How do you hold on to a protein surface where greasy and charged side chains sit side by side? Our site, on a glutamine amidotransferase type-2 domain-containing protein from Curtobacterium sp. Leaf261, is mostly helical, with valines and leucines set among acids and arginines. A binder has to cover the hydrocarbon without stranding the polar groups. Every complex here is a computer model, and every binding outcome is a prediction drawn from those models.

The target sequence: MDAHGSPARTTLAAHMNAMRQPRLDTDCTGRITVVADGSSAGTDERRAVLVDLGHAFVTTDDAELVAHLVERALAVDQDFVAAVRVAMVQLAGARPFVVLDAESGRLLLAEPAAWSGGVVRELTA

Our starting minibinder, 63 residues long: MDEAERIFRFYLRRPGLSPEEARARALREAIRRQMALQPPKPGASPEARERARERRRRLLDRD

Predicted starting complex, target first:
Amino acid sequence: MDAHGSPARTTLAAHMNAMRQPRLDTDCTGRITVVADGSSAGTDERRAVLVDLGHAFVTTDDAELVAHLVERALAVDQDFVAAVRVAMVQLAGARPFVVLDAESGRLLLAEPAAWSGGVVRELTA
Amino acid sequence: MDEAERIFRFYLRRPGLSPEEARARALREAIRRQMALQPPKPGASPEARERARERRRRLLDRD
């Protein structure tokens, strides 16, 4: 453990503290950590696709869904920014969420929109 | 031409959709179809593998 902890994890915690119903989850490998606010409606089909690919879900939290969506995008050689954009597009209308890649230390904020796909931007520590 | 572009052109024929809305819907649909065509993750159960094959079959039959 480094002496100061990760600046990215400090920034992630700050975003988590600003949410109404913060939830934290990871992908199957532990590489990807997601913090998101609550649960979105209408995600059953996205979850069903992931279950058919071998993922398991124990909550309805958006954080859990995003973690597995990002995992799937990375598995087909999308870079991290593109992978987060894939997850953001699948959650049209959701509240913002934050994704940490533990391998690079990079932290992304995704701000979904109803129809335009939203914005993904990198947060600096 | 990629699949998102084909779906986008299909949506553009519909009244009431702006080009931005049509492109967003096409991208979302294309990504969902691509994801469903992926091989199951390592360690997926035989049941998951069979469901994934059936879903791929339905998508290729243009459901």

Each candidate makes one or two swaps in the parent sequence, meaning the best binder so far.

## Candidate 1: K41P and A52I

Together, K41P and A52I are predicted to diminish binding sharply. In the parent sequence, loop residue Lys41 touches the target's Cys28, Gly54 and His55 and forms a backbone hydrogen bond with its Leu53. Binder Ala52, in helix 3, only grazes the target. The variant cannot be placed reliably. Proline lacks a backbone NH and might disrupt that bond, but the bulkier isoleucine could also be responsible.

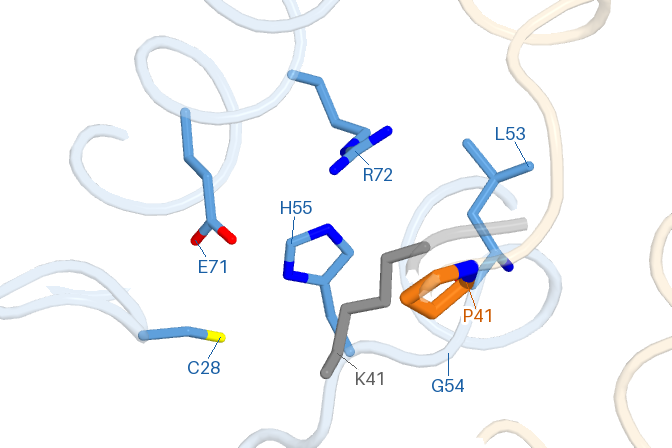
K41P, laid onto the earlier pose near the target's Leu53, Gly54 and His55, with the old side chain gray, the new one orange and target residues blue. Dashes in these pictures mark polar contacts in a single prediction; the description keeps to bonds found in a majority of the models.

## Candidate 2: Q34K

Q34K leaves predicted affinity about where it was. Neither glutamine nor lysine keeps a steady target contact from this spot in helix 2, so the added charge apparently has nothing to work with.

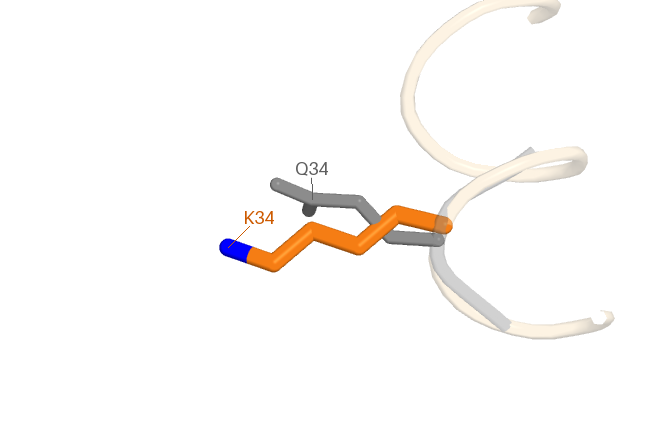
Q34K, with no target residue near enough to draw.

## Candidate 3: Q38L and K41P

With Q38L and K41P, the modelled interaction gets much weaker. The binder's loop residue Gln38 lies against the target's Leu53 and Val76 and hydrogen-bonds to Arg72, including its backbone. Leucine's side chain cannot make such bonds, and proline again threatens the backbone link at 41. With no trustworthy pose, we cannot divide the blame.

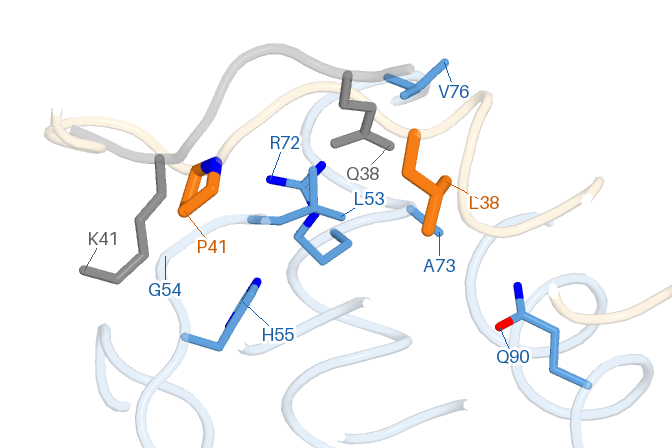
Q38L and K41P, with the target's Leu53, His55, Arg72 and Val76.

## Candidate 4: A44N and A48R

A44N with A48R is expected to reduce affinity greatly. Both binder alanines, one in the loop and one in helix 3, sit at the fringe of the target stretch from Val51 to Gly54. Larger side chains might crowd it or reshape the loop, but the variant's placement is too uncertain to tell us.

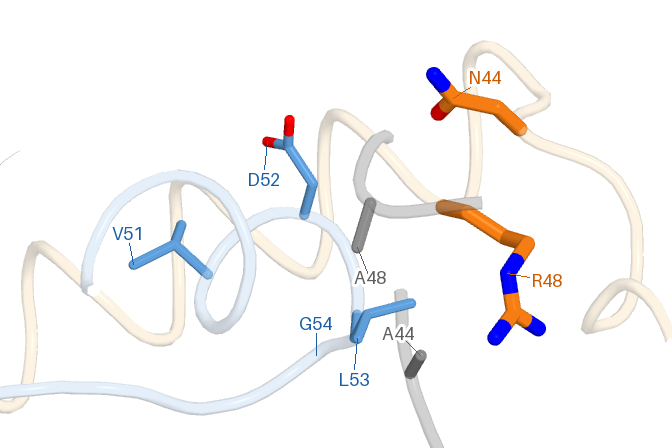
A44N and A48R, laid onto the earlier pose beside the target's Val51 through Gly54.

## Candidate 5: E21I and I31T

The pair E21I and I31T is predicted to boost binding. Both sit in helix 2. Ile21 touches the target's Trp115 as the glutamate did, and a hydrocarbon plausibly suits that ring better than an acid. The smaller Thr31 keeps the target's Val89 but releases Gln90, while binder Gln38 settles against target Arg72. Either swap could supply the gain, and both enter the parent sequence.

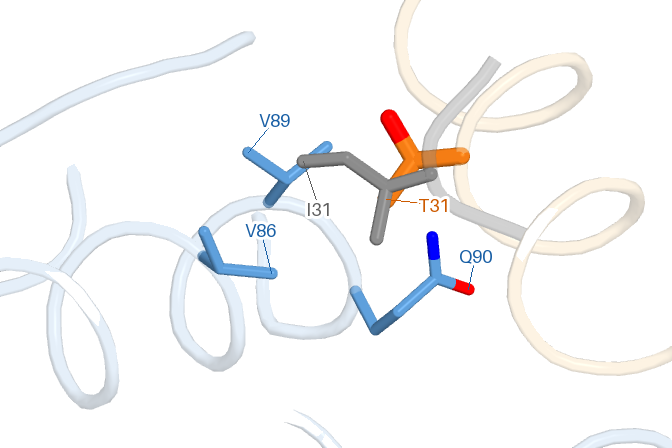
I31T, near the target's Val86, Val89 and Gln90.

## Candidate 6: R32Y

R32Y, on its own, is expected to enhance affinity. In the current parent sequence, Arg32 in helix 2 rests against the target's Glu45 and Arg46. Tyrosine keeps both contacts, hydrogen-bonds to Glu45 and reaches Val49, while binder Thr31 picks up the target's Val86 and Gln90. The likely logic is that a ring with a hydroxyl serves both the greasy and the acidic neighbor, without putting a positive charge beside Arg46. We carry Tyr32 forward.

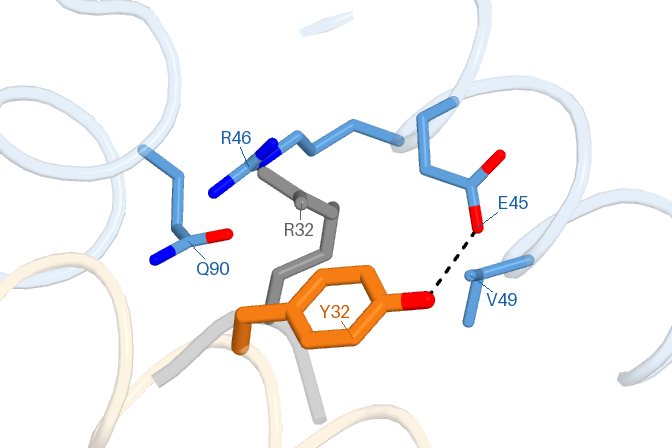
R32Y, among the target's Glu45, Arg46 and Val49.

## Candidate 7: Y32R and Q38L

Combine Y32R with Q38L, and the design is predicted to bind far more weakly. The restored arginine has no lasting target contact. Leu38 touches the target's Leu53 and Arg72 but gives up the hydrogen bonds to Arg72 and the contact with Val76. The binder shifts, and its Met35 leaves target Leu50. Undoing the tyrosine probably costs something, so we cannot charge the whole loss to leucine.

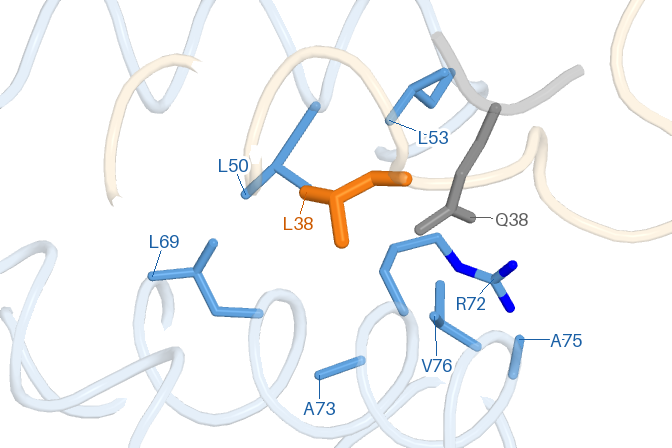
Q38L, near the target's Leu53, Arg72 and Val76.

## Candidate 8: A48Q

With A48Q, the modelled interaction holds about steady. Glutamine keeps the alanine's contact with the target's Asp52 and adds a hydrogen bond to the backbone of its Val51. At the edge of an interface, such a bond may merely replace one to water. The parent sequence keeps alanine.

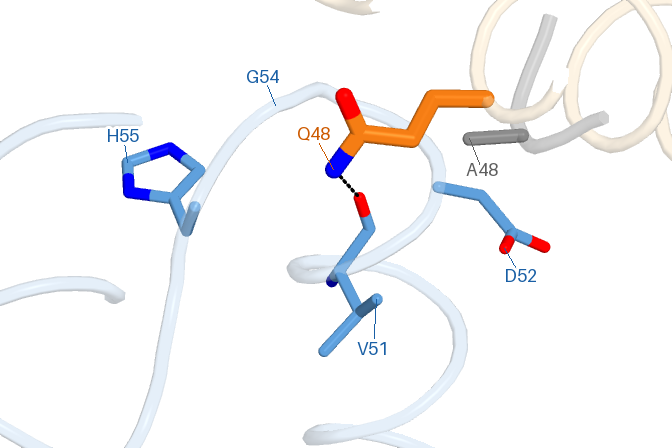
A48Q, beside the target's Val51 and Asp52.

## Candidate 9: L27Y and K41M

With L27Y and K41M, the design is predicted to bind more tightly. In helix 2, Tyr27 retains leucine's contact with the target's Val89 and extends to Arg85, whose long side chain can suit an aromatic ring. Met41 gives up a salt bridge that lysine has by now formed with target Glu71. It keeps the backbone bond to Leu53 and the contacts with His55 and Arg72, and adds Gly54. Binder Gln34 also engages the target's Val76 and hydrogen-bonds to Gln78. We cannot separate the two swaps, and both go forward.

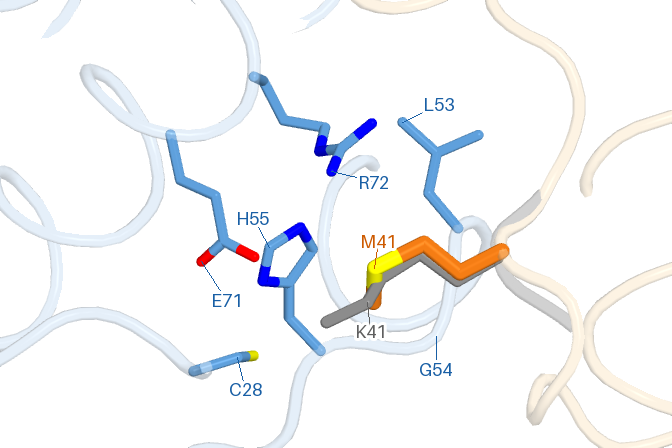
K41M, with the target's Leu53, His55, Glu71 and Arg72.

## Candidate 10: A44V and R51E

A44V plus R51E is expected to reduce affinity severely, and no dependable pose emerges. In the parent sequence, Arg51 in helix 3 forms a salt bridge with the target's Asp52, so glutamate would turn attraction into repulsion. That is a reasonable suspect, although valine also adds bulk at the loop's edge.

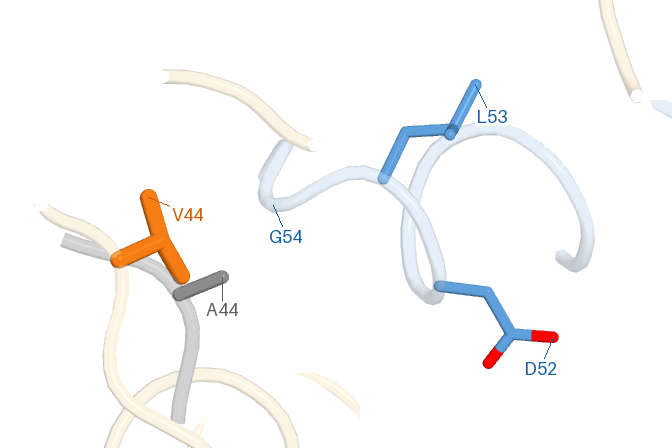
A44V, near the target's Asp52, Leu53 and Gly54.

## Candidate 11: R28Y and A52D

The modelled interaction gets weaker with R28Y and A52D. Binder Arg28, in helix 2, sits near the like charge of target Arg46, but also hydrogen-bonds to the backbone of Val89 and Gln90. Tyrosine removes the repulsion and bonds to Arg46, yet loses those side-chain bonds to the target backbone. Meanwhile, the binder's new Asp52 touches the target's own Asp52, acid against acid. Either effect could explain the decline.

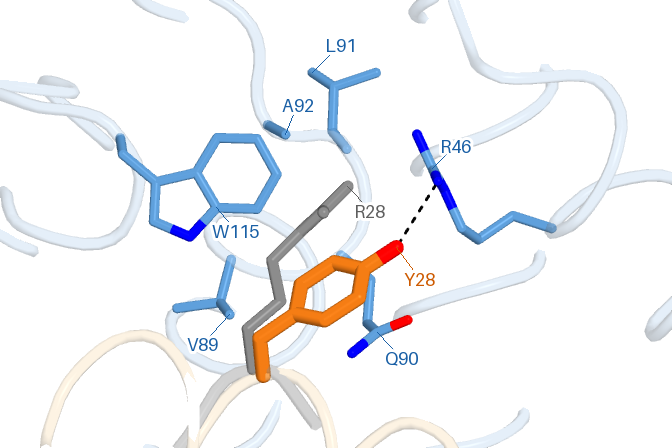
R28Y, near the target's Arg46, Val89 and Gln90.

## Candidate 12: P40S

P40S is predicted to leave binding essentially unchanged. In the loop, serine touches the target's Leu53 as proline does and adds a hydrogen bond to the backbone of its Asp52, while binder Ala36 loses target Val49. Extra flexibility may offset the new bond. Proline stays.

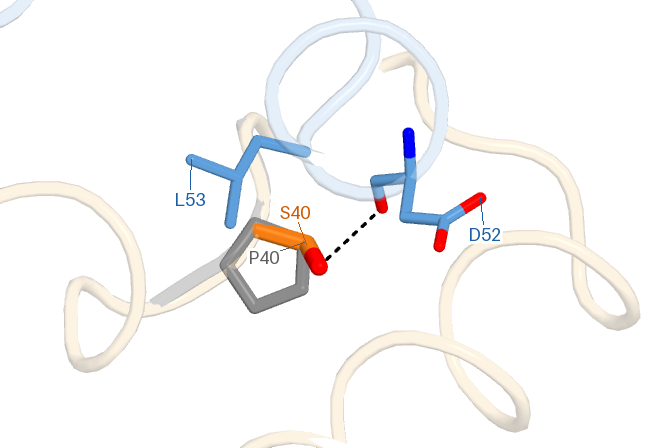
P40S, beside the target's Asp52 and Leu53.

## Candidate 13: M35Q and A44L

M35Q together with A44L is predicted to diminish binding drastically. From helix 2, Met35 nestles among the target's Val49, Leu50, Leu69 and Arg72, a largely greasy setting that should disfavor a polar amide. But position 44 has grown again too, and without a reliable model of the complex both explanations remain open.

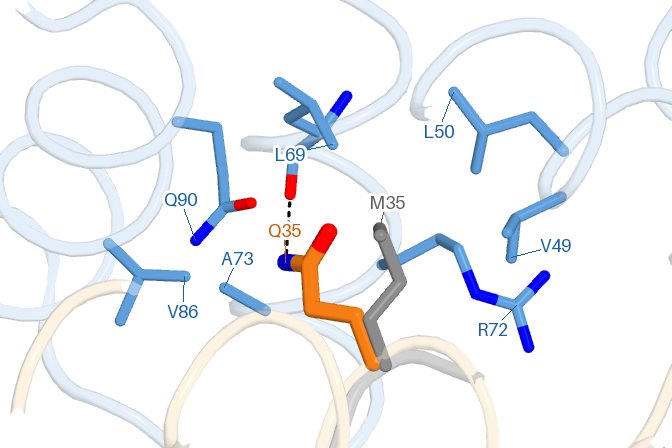
M35Q, among the target's Val49, Leu50, Leu69 and Arg72.

## Candidate 14: Y27H and Y32R

Make Y27H and Y32R, and the design is expected to bind much more weakly. His27 keeps the target's Val89 but no longer reaches Arg85. Arg32 still touches the target's Glu45 and Arg46, but lacks tyrosine's hydrogen bond and its Val49 contact. Binder Arg28 also loses its bonds to the target backbone, suggesting that the tyrosines help seat the whole helix.

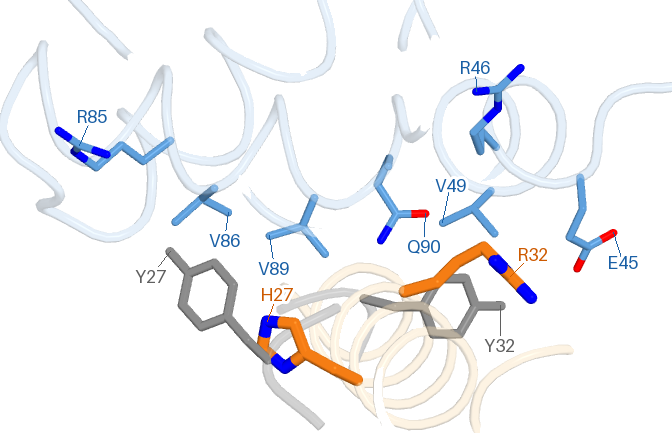
Y27H and Y32R, with the target's Glu45, Arg46, Val49, Arg85 and Val89.

## Candidate 15: D61E

D61E makes no real difference to predicted affinity. Near the end of helix 3, neither acid holds a target contact, and the charge is conserved. The aspartate remains.

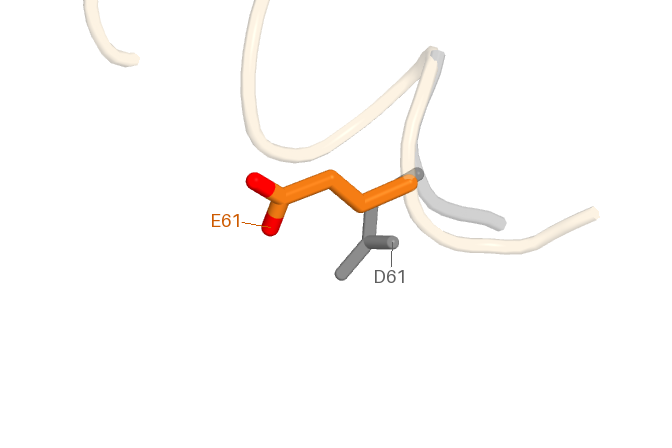
D61E, with no target residue within drawing range.

## Candidate 16: Y27R and R51E

Y27R with R51E is predicted to diminish binding steeply. The binder adopts a different pose, with Arg27 just brushing the target's Gly30 and Glu51 lying against its Arg20. In the old pose, these swaps would put arginine beside target Arg85 and glutamate beside target Asp52, so repulsion at either place may drive the move.

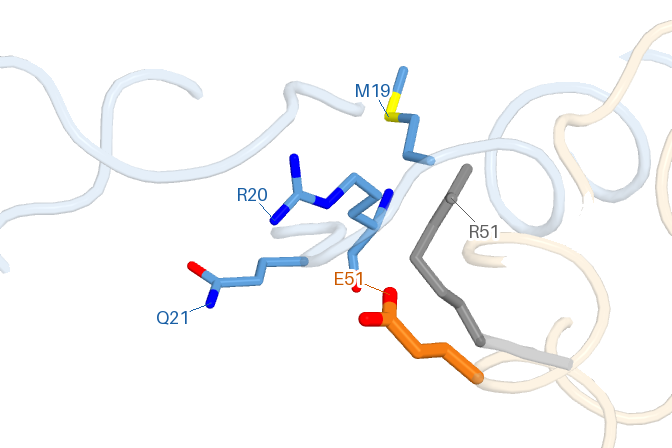
R51E near the target's Met19, Arg20 and Gln21, with the old binder laid onto the new pose.

## What this target asks of a binder

The best design is candidate 9, which carries E21I, L27Y, I31T, R32Y and K41M. Its interface is modelled with confidence, and it is predicted to bind far more tightly than the starting design.

Its sequence: MDEAERIFRFYLRRPGLSPEIARARAYREATYRQMALQPPMPGASPEARERARERRRRLLDRD

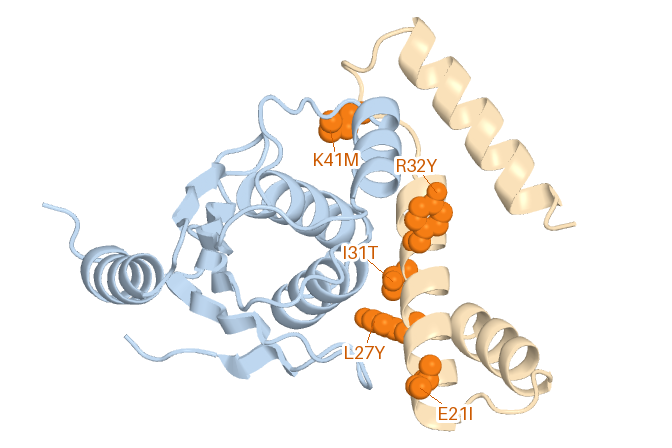
The final complex, with the target pale blue, the binder pale orange and side chains that differ from the start as orange spheres.

Along binder helix 2, the predictions favor side chains that combine a nonpolar surface with a polar tip. The clearest case is Tyr32, spanning the target's Glu45, Arg46 and Val49. Tyr27, against the target's Arg85 and Val89, has support only from paired swaps, as do Thr31 and Ile21, and the last is not among the final model's contacts. The models also favor keeping greasy Met35 in the target's Val49, Leu50 and Leu69 patch, and Arg28 bonded to the target backbone.

In the loop, they favor Gln38 hydrogen-bonding to target Arg72, and a residue at 41, such as methionine, that preserves the backbone bond to target Leu53. On helix 3, they favor positive charge facing the target's acids: binder Arg51 pairs with Asp52, and the untested Arg55 with both Glu45 and Asp52.

The features to avoid are arginine at 32 and, more tentatively because they arrive in pairs, proline at 41, leucine at 38, a polar residue at 35, anything larger than alanine at 44, and acids at 51 or 52. Extra hydrogen bonds at the rim, from 40 or 48, bring no predicted gain.